Substitution trials on a minibinder against a DUF1874 domain-containing protein from Pseudomonadota

Target sequence: MIYLMNSAVMPAGAFGTYTYRPAAVDDLKAVLNGEHGEFQSCLGYAQNADLVEEWTGKRPAVARVTVEFKDGDRAIVMRLNSRVADPTTKGKPVSTDPKDWEIAWVEFTGAKS

Starting binder sequence: GEFTFTGEREMKRELRRLANEMLRKGLLSAREFRIIMEFVRKGNLTEESASLIHKIFYWAARQ

Predicted starting complex, target first:
């Protein structure tokens, strides 16, 4: 399964290997267009879903779900760069510039037998 | 390129190493460093610590 997330790290305690790779908006677009197969949105905020729609032309679902990675699962993760986040601006608009977002693939390989 | 770790113990070891390096380079604030080190020590995953873990591993993957 491929997950779209705005929070990268799953709870500690899962045995396995995590691999981080830089990614970009074009990777988000490929996911939304089904080029990597099925995906599940785990975005918890409508604002982030609206932003993905602006960048890719498709709006992912807004659904706060708990994910337990299984062997071979991947996440595409989008995080606003804290250098551009203003800590005094609770609830204010986030940057819509892709350069202000840290987008990465996170792959999980489970430890088995 | 990429950054890889296996298991919780290695994850926390790498977070400690990378957070120290990023602090020395001015890439983490003192507040951010304290949040990560609390996670390393206690394992308390919050939205803020999860976000900072991504920041750190994203940076590592770009080195």
């Amino acid at each position: 399964m491929i997950y779209l997330m705005n929070s990268a790290v799953m709870p500690a305690g899962a045995f396995g290997t995590y691999t981080y790779r830089p990614a970009a908006v074009d990777d988000l677009k490929a996911v939304l267009n089904g080029e990597h197969g099925e995906f599940q949105s785990c975005l918890g905020y409508a604002q982030n879903a609206d932003l993905v729609e602006e960048w890719t032309g498709k709006r992912p679902a807004v659904a706060r779900v708990t994910v337990e990675f299984k062997d071979g699962d991947r996440a595409i993760v989008m995080r606003l760069n804290s250098r551009v986040a203003d800590p005094t601006t609770k609830g204010k608009p986030v940057s819509t510039d892709p350069k202000d977002w840290e987008i990465a693939w996170v792959e999980f390989t489970g430890a088995k037998s | 390129g990429e950054f890889t770790f296996t298991g919780e113990r290695e994850m926390k070891r790498e977070l400690r190493r990378l957070a120290n390096e990023m602090l020395r380079k001015g890439l983490l604030s003192a507040r951010e460093f304290r949040i990560i080190m609390e996670f390393v020590r206690k394992g308390n995953l919050t939205e803020e610590s999860a976000s900072l873990i991504h920041k750190i591993f994203y940076w590592a993957a770009r080195q």

All structures were computed, and every statement about binding is a prediction drawn from them, not a measurement.

Trial 1. With E2I, M11I and L45P, the binder was predicted to bind far worse and had no reliable placement on the target. Binder Glu2 had lain against target Thr19 and formed a salt bridge with target Arg21, which isoleucine cannot do. Met11 had made no persistent contact, and Leu45 had only grazed target Val9 and Met10. The lost charge pair may have mattered, but the substitutions were not separated.

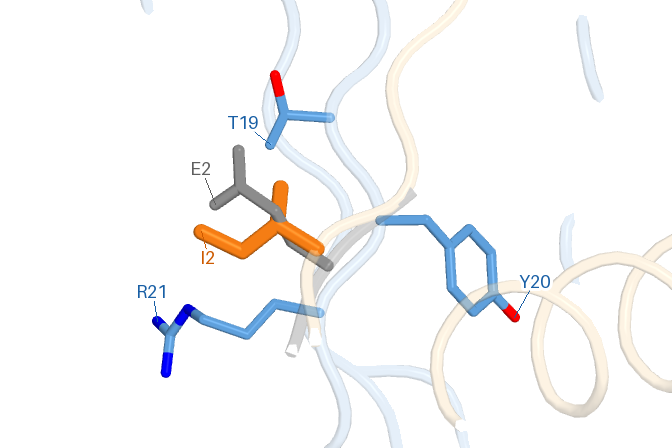
E2I near target Thr19, Tyr20 and Arg21, with the old side chain in gray, the new in orange and target residues in blue. The close-ups each come from a single predicted structure, whose polar contacts are dashed; the discussion ignores those that don't recur across predictions.

Trial 2. The substitutions T6I, E8H and A61I weakened the modelled interaction. Binder residue 6, in the strand, exchanged its hydrogen bond to target Thr17 for packing on Phe15. His8 gained hydrogen bonds to the target backbone at Pro11 and Ala12, and Ile61 added target Arg21 to its contacts with Tyr20 and Pro22. However, the Glu2 salt bridge and the contact of binder Arg62 with Pro22 disappeared, and the losses may have outweighed the gains.

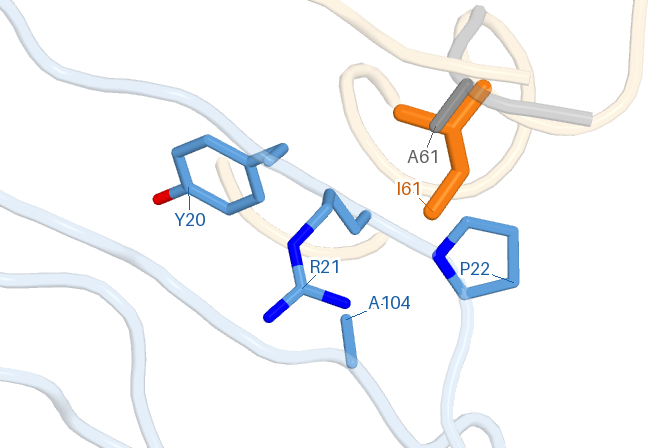
A61I beside target Tyr20, Arg21 and Pro22.

Trial 3. A variant carrying F5L, S51I and L52K ranked far lower, with no dependable pose. Binder Phe5 had paired its backbone with target Tyr18 and packed against Tyr18 and Tyr20. In the third helix, Ser51 had hydrogen-bonded to target Arg79, which Leu52 merely brushed. Removing the serine hydroxyl and placing a lysine near that arginine were both plausible costs.

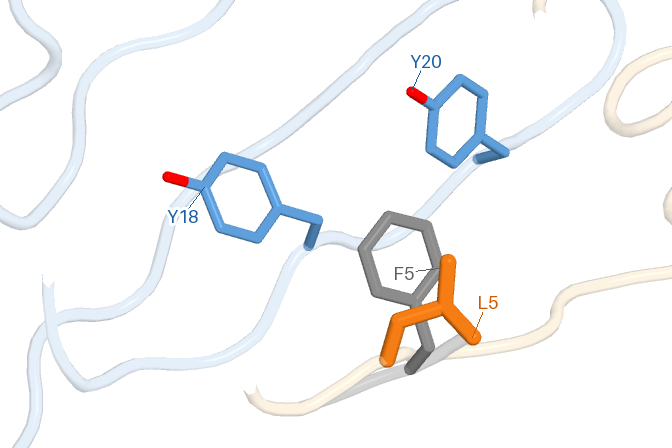
F5L with target Tyr18 and Tyr20.

Trial 4. Together, E32Y, E47I and R62Y were predicted to be severely damaging, leaving the binder's position uncertain. Binder Arg62 had rested on target Pro22, whereas Glu47 had scarcely reached target Tyr45 and Glu32 had no regular partner. These sparse contacts did not explain so large an effect.

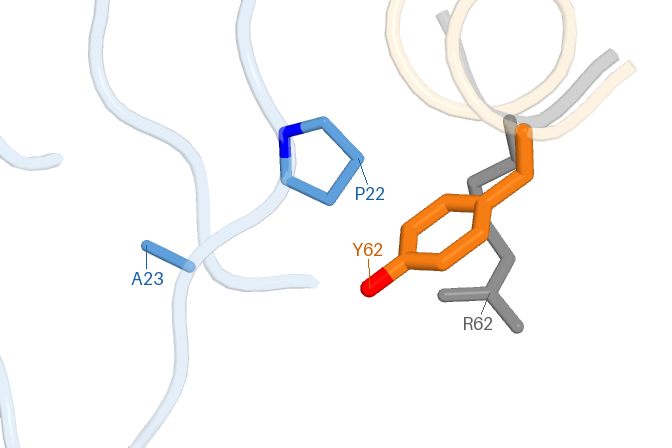
R62Y overlaid on the working design's pose, near target Pro22 and Ala23.

Trial 5. F5V alone was predicted to be tolerated, ranking about level with the working design, and was not adopted. Binder Val5 kept the backbone pairing with target Tyr18 but lost the packing against Tyr18 and Tyr20. The aromatic ring therefore seemed dispensable, perhaps because valine is also nonpolar and well suited to a strand.

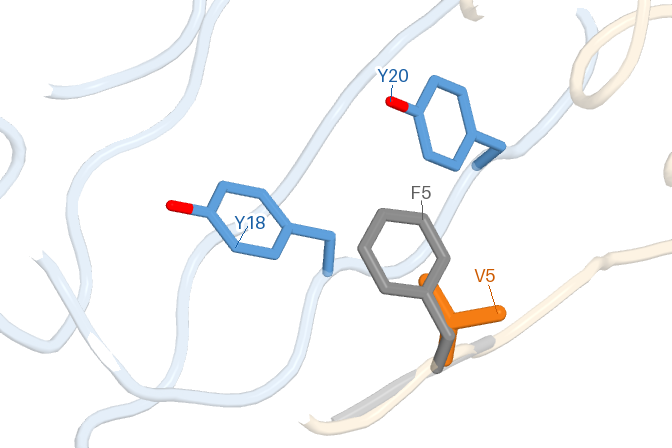
F5V next to target Tyr18 and Tyr20.

Trial 6. Combining F5H, G7D and I53P was predicted to destabilize the complex greatly, and no convincing pose emerged. Binder Phe5 and Gly7 had paired their backbones with target Tyr18 and Gly16, while Ile53 had no consistent contact. Histidine added polarity, aspartate restricted a flexible backbone and proline could have broken the third helix, so any of them might have been responsible.

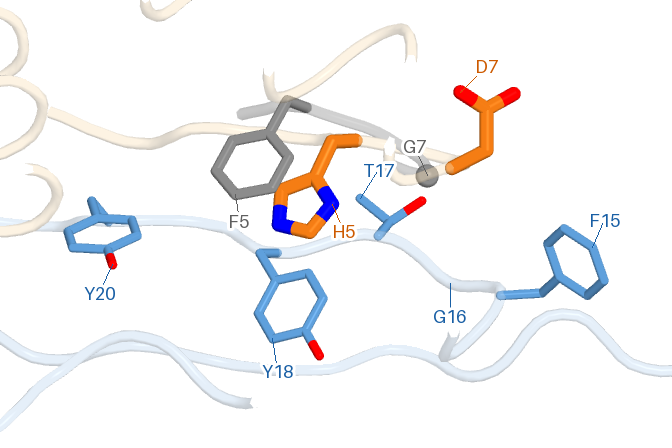
F5H and G7D overlaid on the working design's pose, along target Phe15, Gly16, Thr17, Tyr18 and Tyr20.

Trial 7. After E2I, F5S and S51H, the design ranked far lower and could not be placed reliably. The substitutions removed the binder's charged partner for target Arg21, its ring against target Tyr18 and Tyr20, and its hydroxyl beside target Arg79. Their separate effects remained unknown.

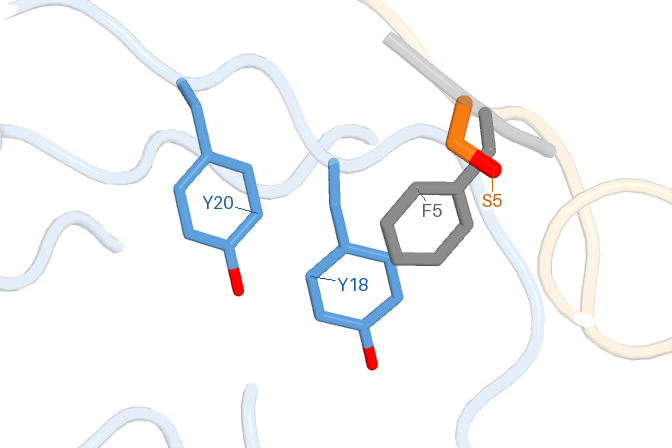
F5S facing target Tyr18 and Tyr20.

Trial 8. The set F5Q, E47L and A50E was predicted to bind far worse, with an unresolved binding mode. Glutamine put a polar amide where binder Phe5 had met the target tyrosines. Binder Glu47 had been marginal to the interface, but Ala50 had lightly touched target Ser7 and Val9, where a larger, charged residue may have fitted poorly.

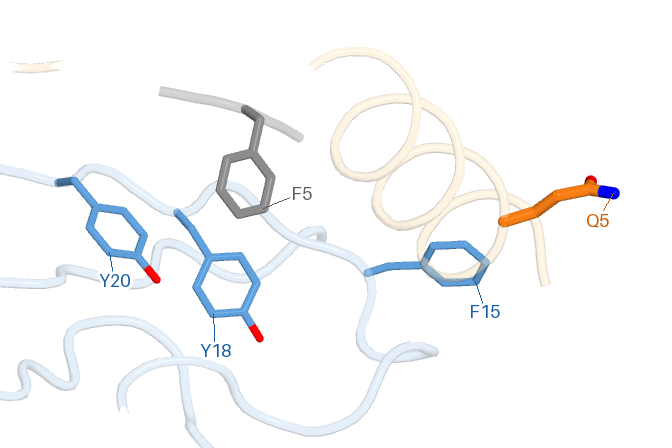
F5Q overlaid on the working design's pose, among target Phe15, Tyr18 and Tyr20.

Trial 9. F3Y, E8M and L45P were jointly predicted to be advantageous, and this variant became the working design. Binder Tyr3 retained the backbone pairing with target Tyr20. Met8 lost the packing on target Ala12, and Pro45, in a loop, lost the faint contact with target Val9 and Met10. These contacts did not account for the gain, which may have reflected the binder's own conformation. L45P had also been present in trial 1, so it was not prohibitive in every setting.

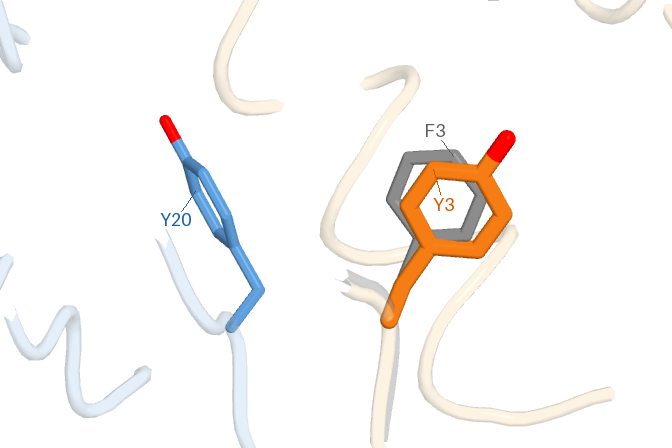
F3Y alongside target Tyr20.

Trial 10. With G43N, S51Y and F57M, the modelled interaction became much weaker. In the working design, binder Ser51 had hydrogen-bonded to the backbone of target Ser7 and to Arg79, whereas Tyr51 only leaned on Arg79. Met57 still packed on target Tyr20, and residue 43 stayed clear of the interface. The loss of the serine's bonds was the likeliest cause, although it was not isolated.

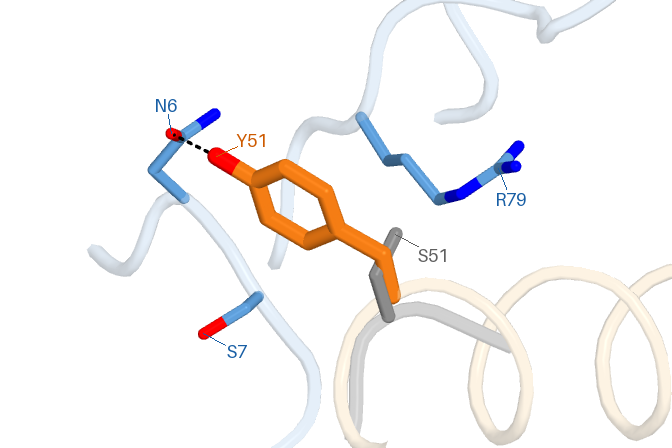
S51Y near target Asn6, Ser7 and Arg79.

Trial 11. L52V left predicted binding essentially unchanged and was not carried forward. The light contact of binder residue 52 moved from target Arg79 to Val84. Binder Arg31 reached target Val84 and Pro87, and binder Glu32 gained a salt bridge with Arg79, while Glu32 and Lys55 lost their hydrogen bonds to target Ser82. The exchanges appeared to cancel.

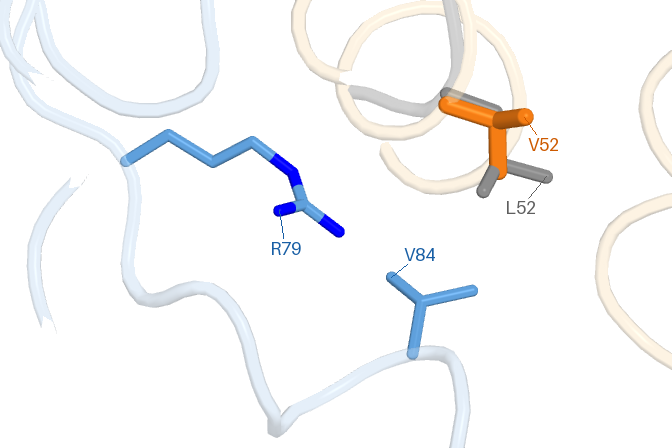
L52V with target Arg79 and Val84.

Trial 12. The variant with I53F, K55N and Y58Q ranked far below the working design. Binder Phe53 packed on target Met10 and Tyr20, and Asn55 replaced a like-charge approach to target Arg79 with a hydrogen bond, though it lost the bond to Ser82. Gln58 left target Glu102 and Ile103 for Tyr20 and Ala104, and also bonded to Arg79. Meanwhile, binder Ser51 lost its bonds to that arginine, suggesting that the new polar partners had competed with it.

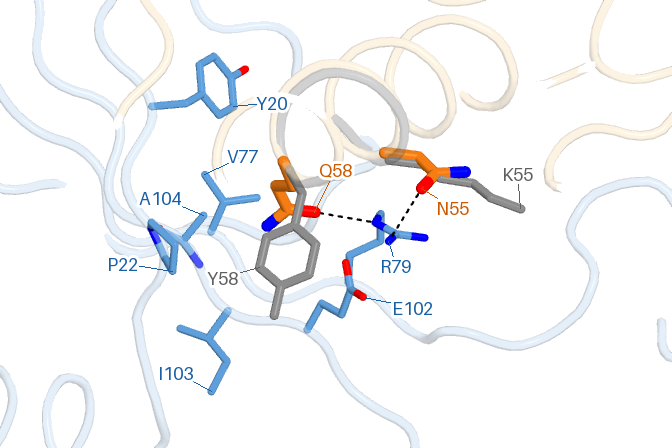
Y58Q and K55N among target Tyr20, Arg79, Glu102, Ile103 and Ala104.

Trial 13. F5M, L27Y and Y58E were predicted to be strongly damaging as a group. Binder Met5 preserved the phenylalanine's contacts, and Tyr27 stayed away from the target. Glu58 formed a salt bridge with target Arg79 but lay near the like charge of target Glu102, and Ser51 again lost its hold on Arg79. This resemblance to trial 12 pointed to, without proving, a cost for a non-aromatic polar residue at position 58.

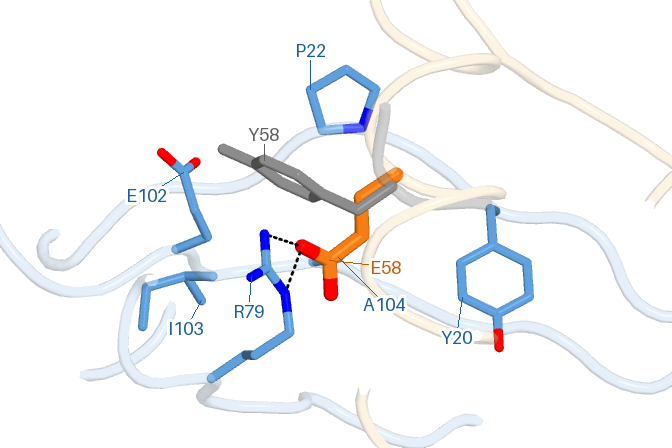
Y58E with target Tyr20, Arg79, Glu102 and Ala104.

Trial 14. Introducing E2Y, T4I and G26L made the modelled interaction far weaker. Binder Tyr2 lay on target Thr19 and Arg21 as the glutamate had, but without its complementary charge. Ile4 replaced a hydrogen bond to Thr19 with packing alone. This face of the strand may need polar partners, although replacing Gly26, in a loop away from the target, could also have strained the binder.

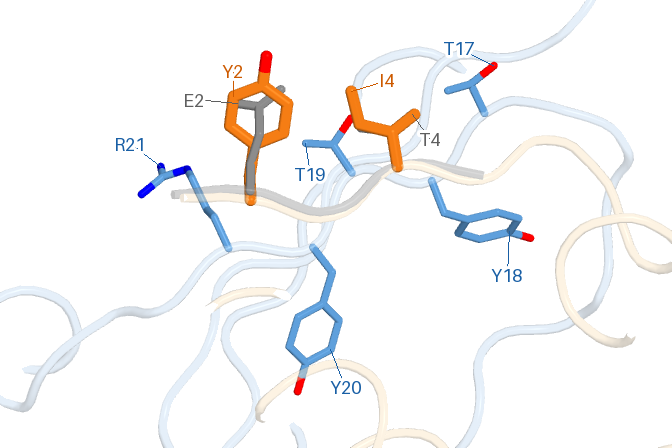
E2Y and T4I opposite target Thr17, Thr19 and Arg21.

Trial 15. F5N by itself was predicted to bind far worse and yielded no trustworthy pose. Because valine had been tolerated at this position in the starting binder, losing the ring was probably not the whole reason. Asparagine is polar and favors strands poorly, so it may have undermined both the nonpolar contact and the backbone pairing with target Tyr18.

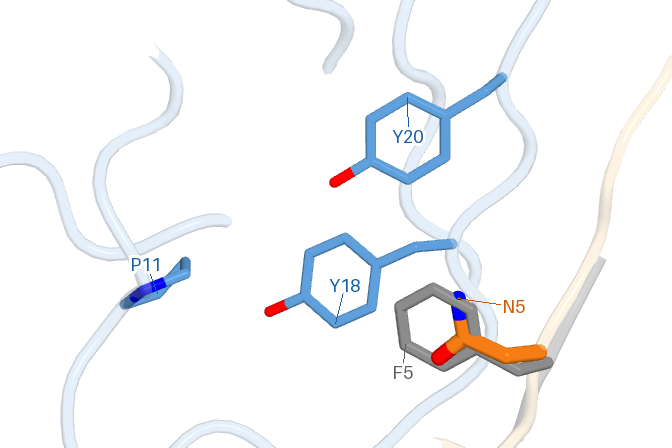
F5N near target Pro11, Tyr18 and Tyr20.

Trial 16. The single substitution F57V ranked lower. Binder Val57 still packed on target Tyr20, and the hydrogen bond from binder Glu32 to target Ser82 was lost. A smaller side chain presumably covered Tyr20 less well, and valine is less suited to a helix than to a strand.

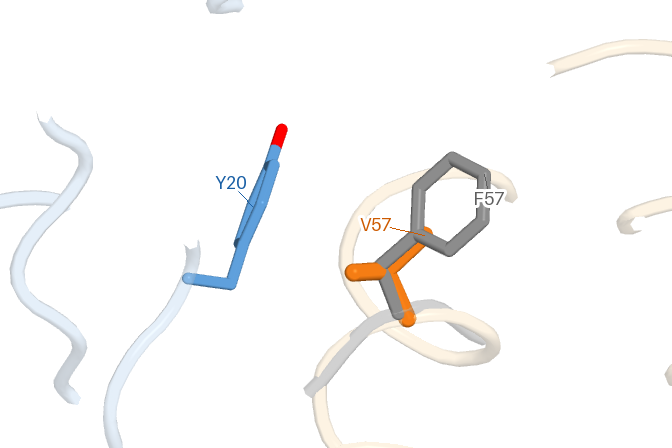
F57V against target Tyr20.

Trial 17. Y58F was predicted to stabilize the complex and was kept. Binder Tyr58 had packed on target Glu102 and Ile103, and Phe58 extended this to Tyr20, Val77 and Ala104. Binder Arg62 gained a hydrogen bond to the backbone of Ile103, while Ala61 lost contact with target Pro22. Removing the hydroxyl probably let the ring settle into a largely nonpolar patch, consistent with the poor ranking of the glutamine and glutamate variants.

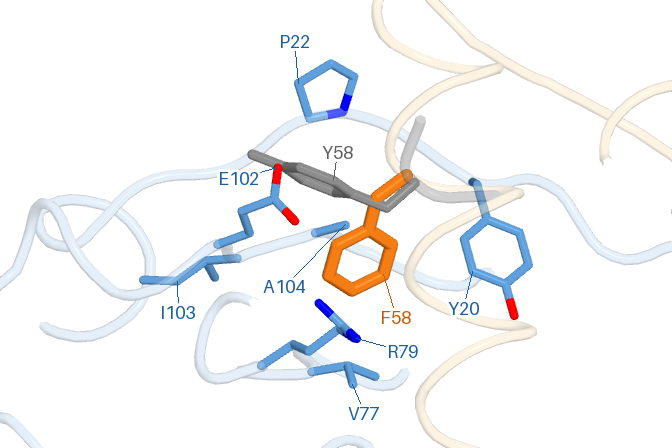
Y58F among target Tyr20, Val77, Glu102, Ile103 and Ala104.

The best design carried F3Y, E8M, L45P and Y58F. It ranked far above the starting binder, and its interface was predicted with confidence.

Final binder sequence: GEYTFTGMREMKRELRRLANEMLRKGLLSAREFRIIMEFVRKGNPTEESASLIHKIFFWAARQ

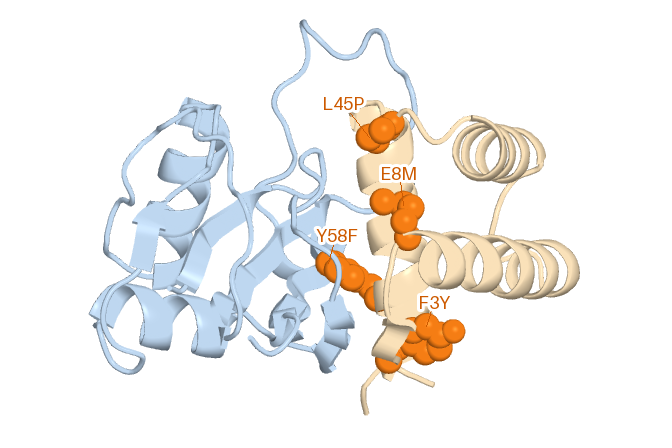
The final complex, with the target in pale blue, the binder in pale orange and side chains that differ from the start as orange spheres.

For this target, the predictions favor a binder that pairs a strand with the target's Gly16 to Tyr20 segment, through the backbones of binder residues 3, 5 and 7. Position 5 suits a nonpolar, strand-compatible side chain such as phenylalanine or valine, and disfavors asparagine. Glu2, Thr4 and Thr6 offer polar partners to target Arg21, Thr19 and Thr17, and are best retained, although they were only replaced in combinations.

The predictions also favor a helix that covers target Tyr20 and its neighbors. Phenylalanine was preferred to valine at binder position 57 and to tyrosine at position 58. Binder His54, which was never varied, packed on target Ser7, Met10, Tyr20 and Val77, while the small hydroxyl-bearing Ser51 linked target Ser7 and Arg79. On the less certain evidence of combined substitutions, a binder should avoid bulk at position 51, glutamine or glutamate at position 58, and new bonds to Arg79 that come at the expense of Ser51.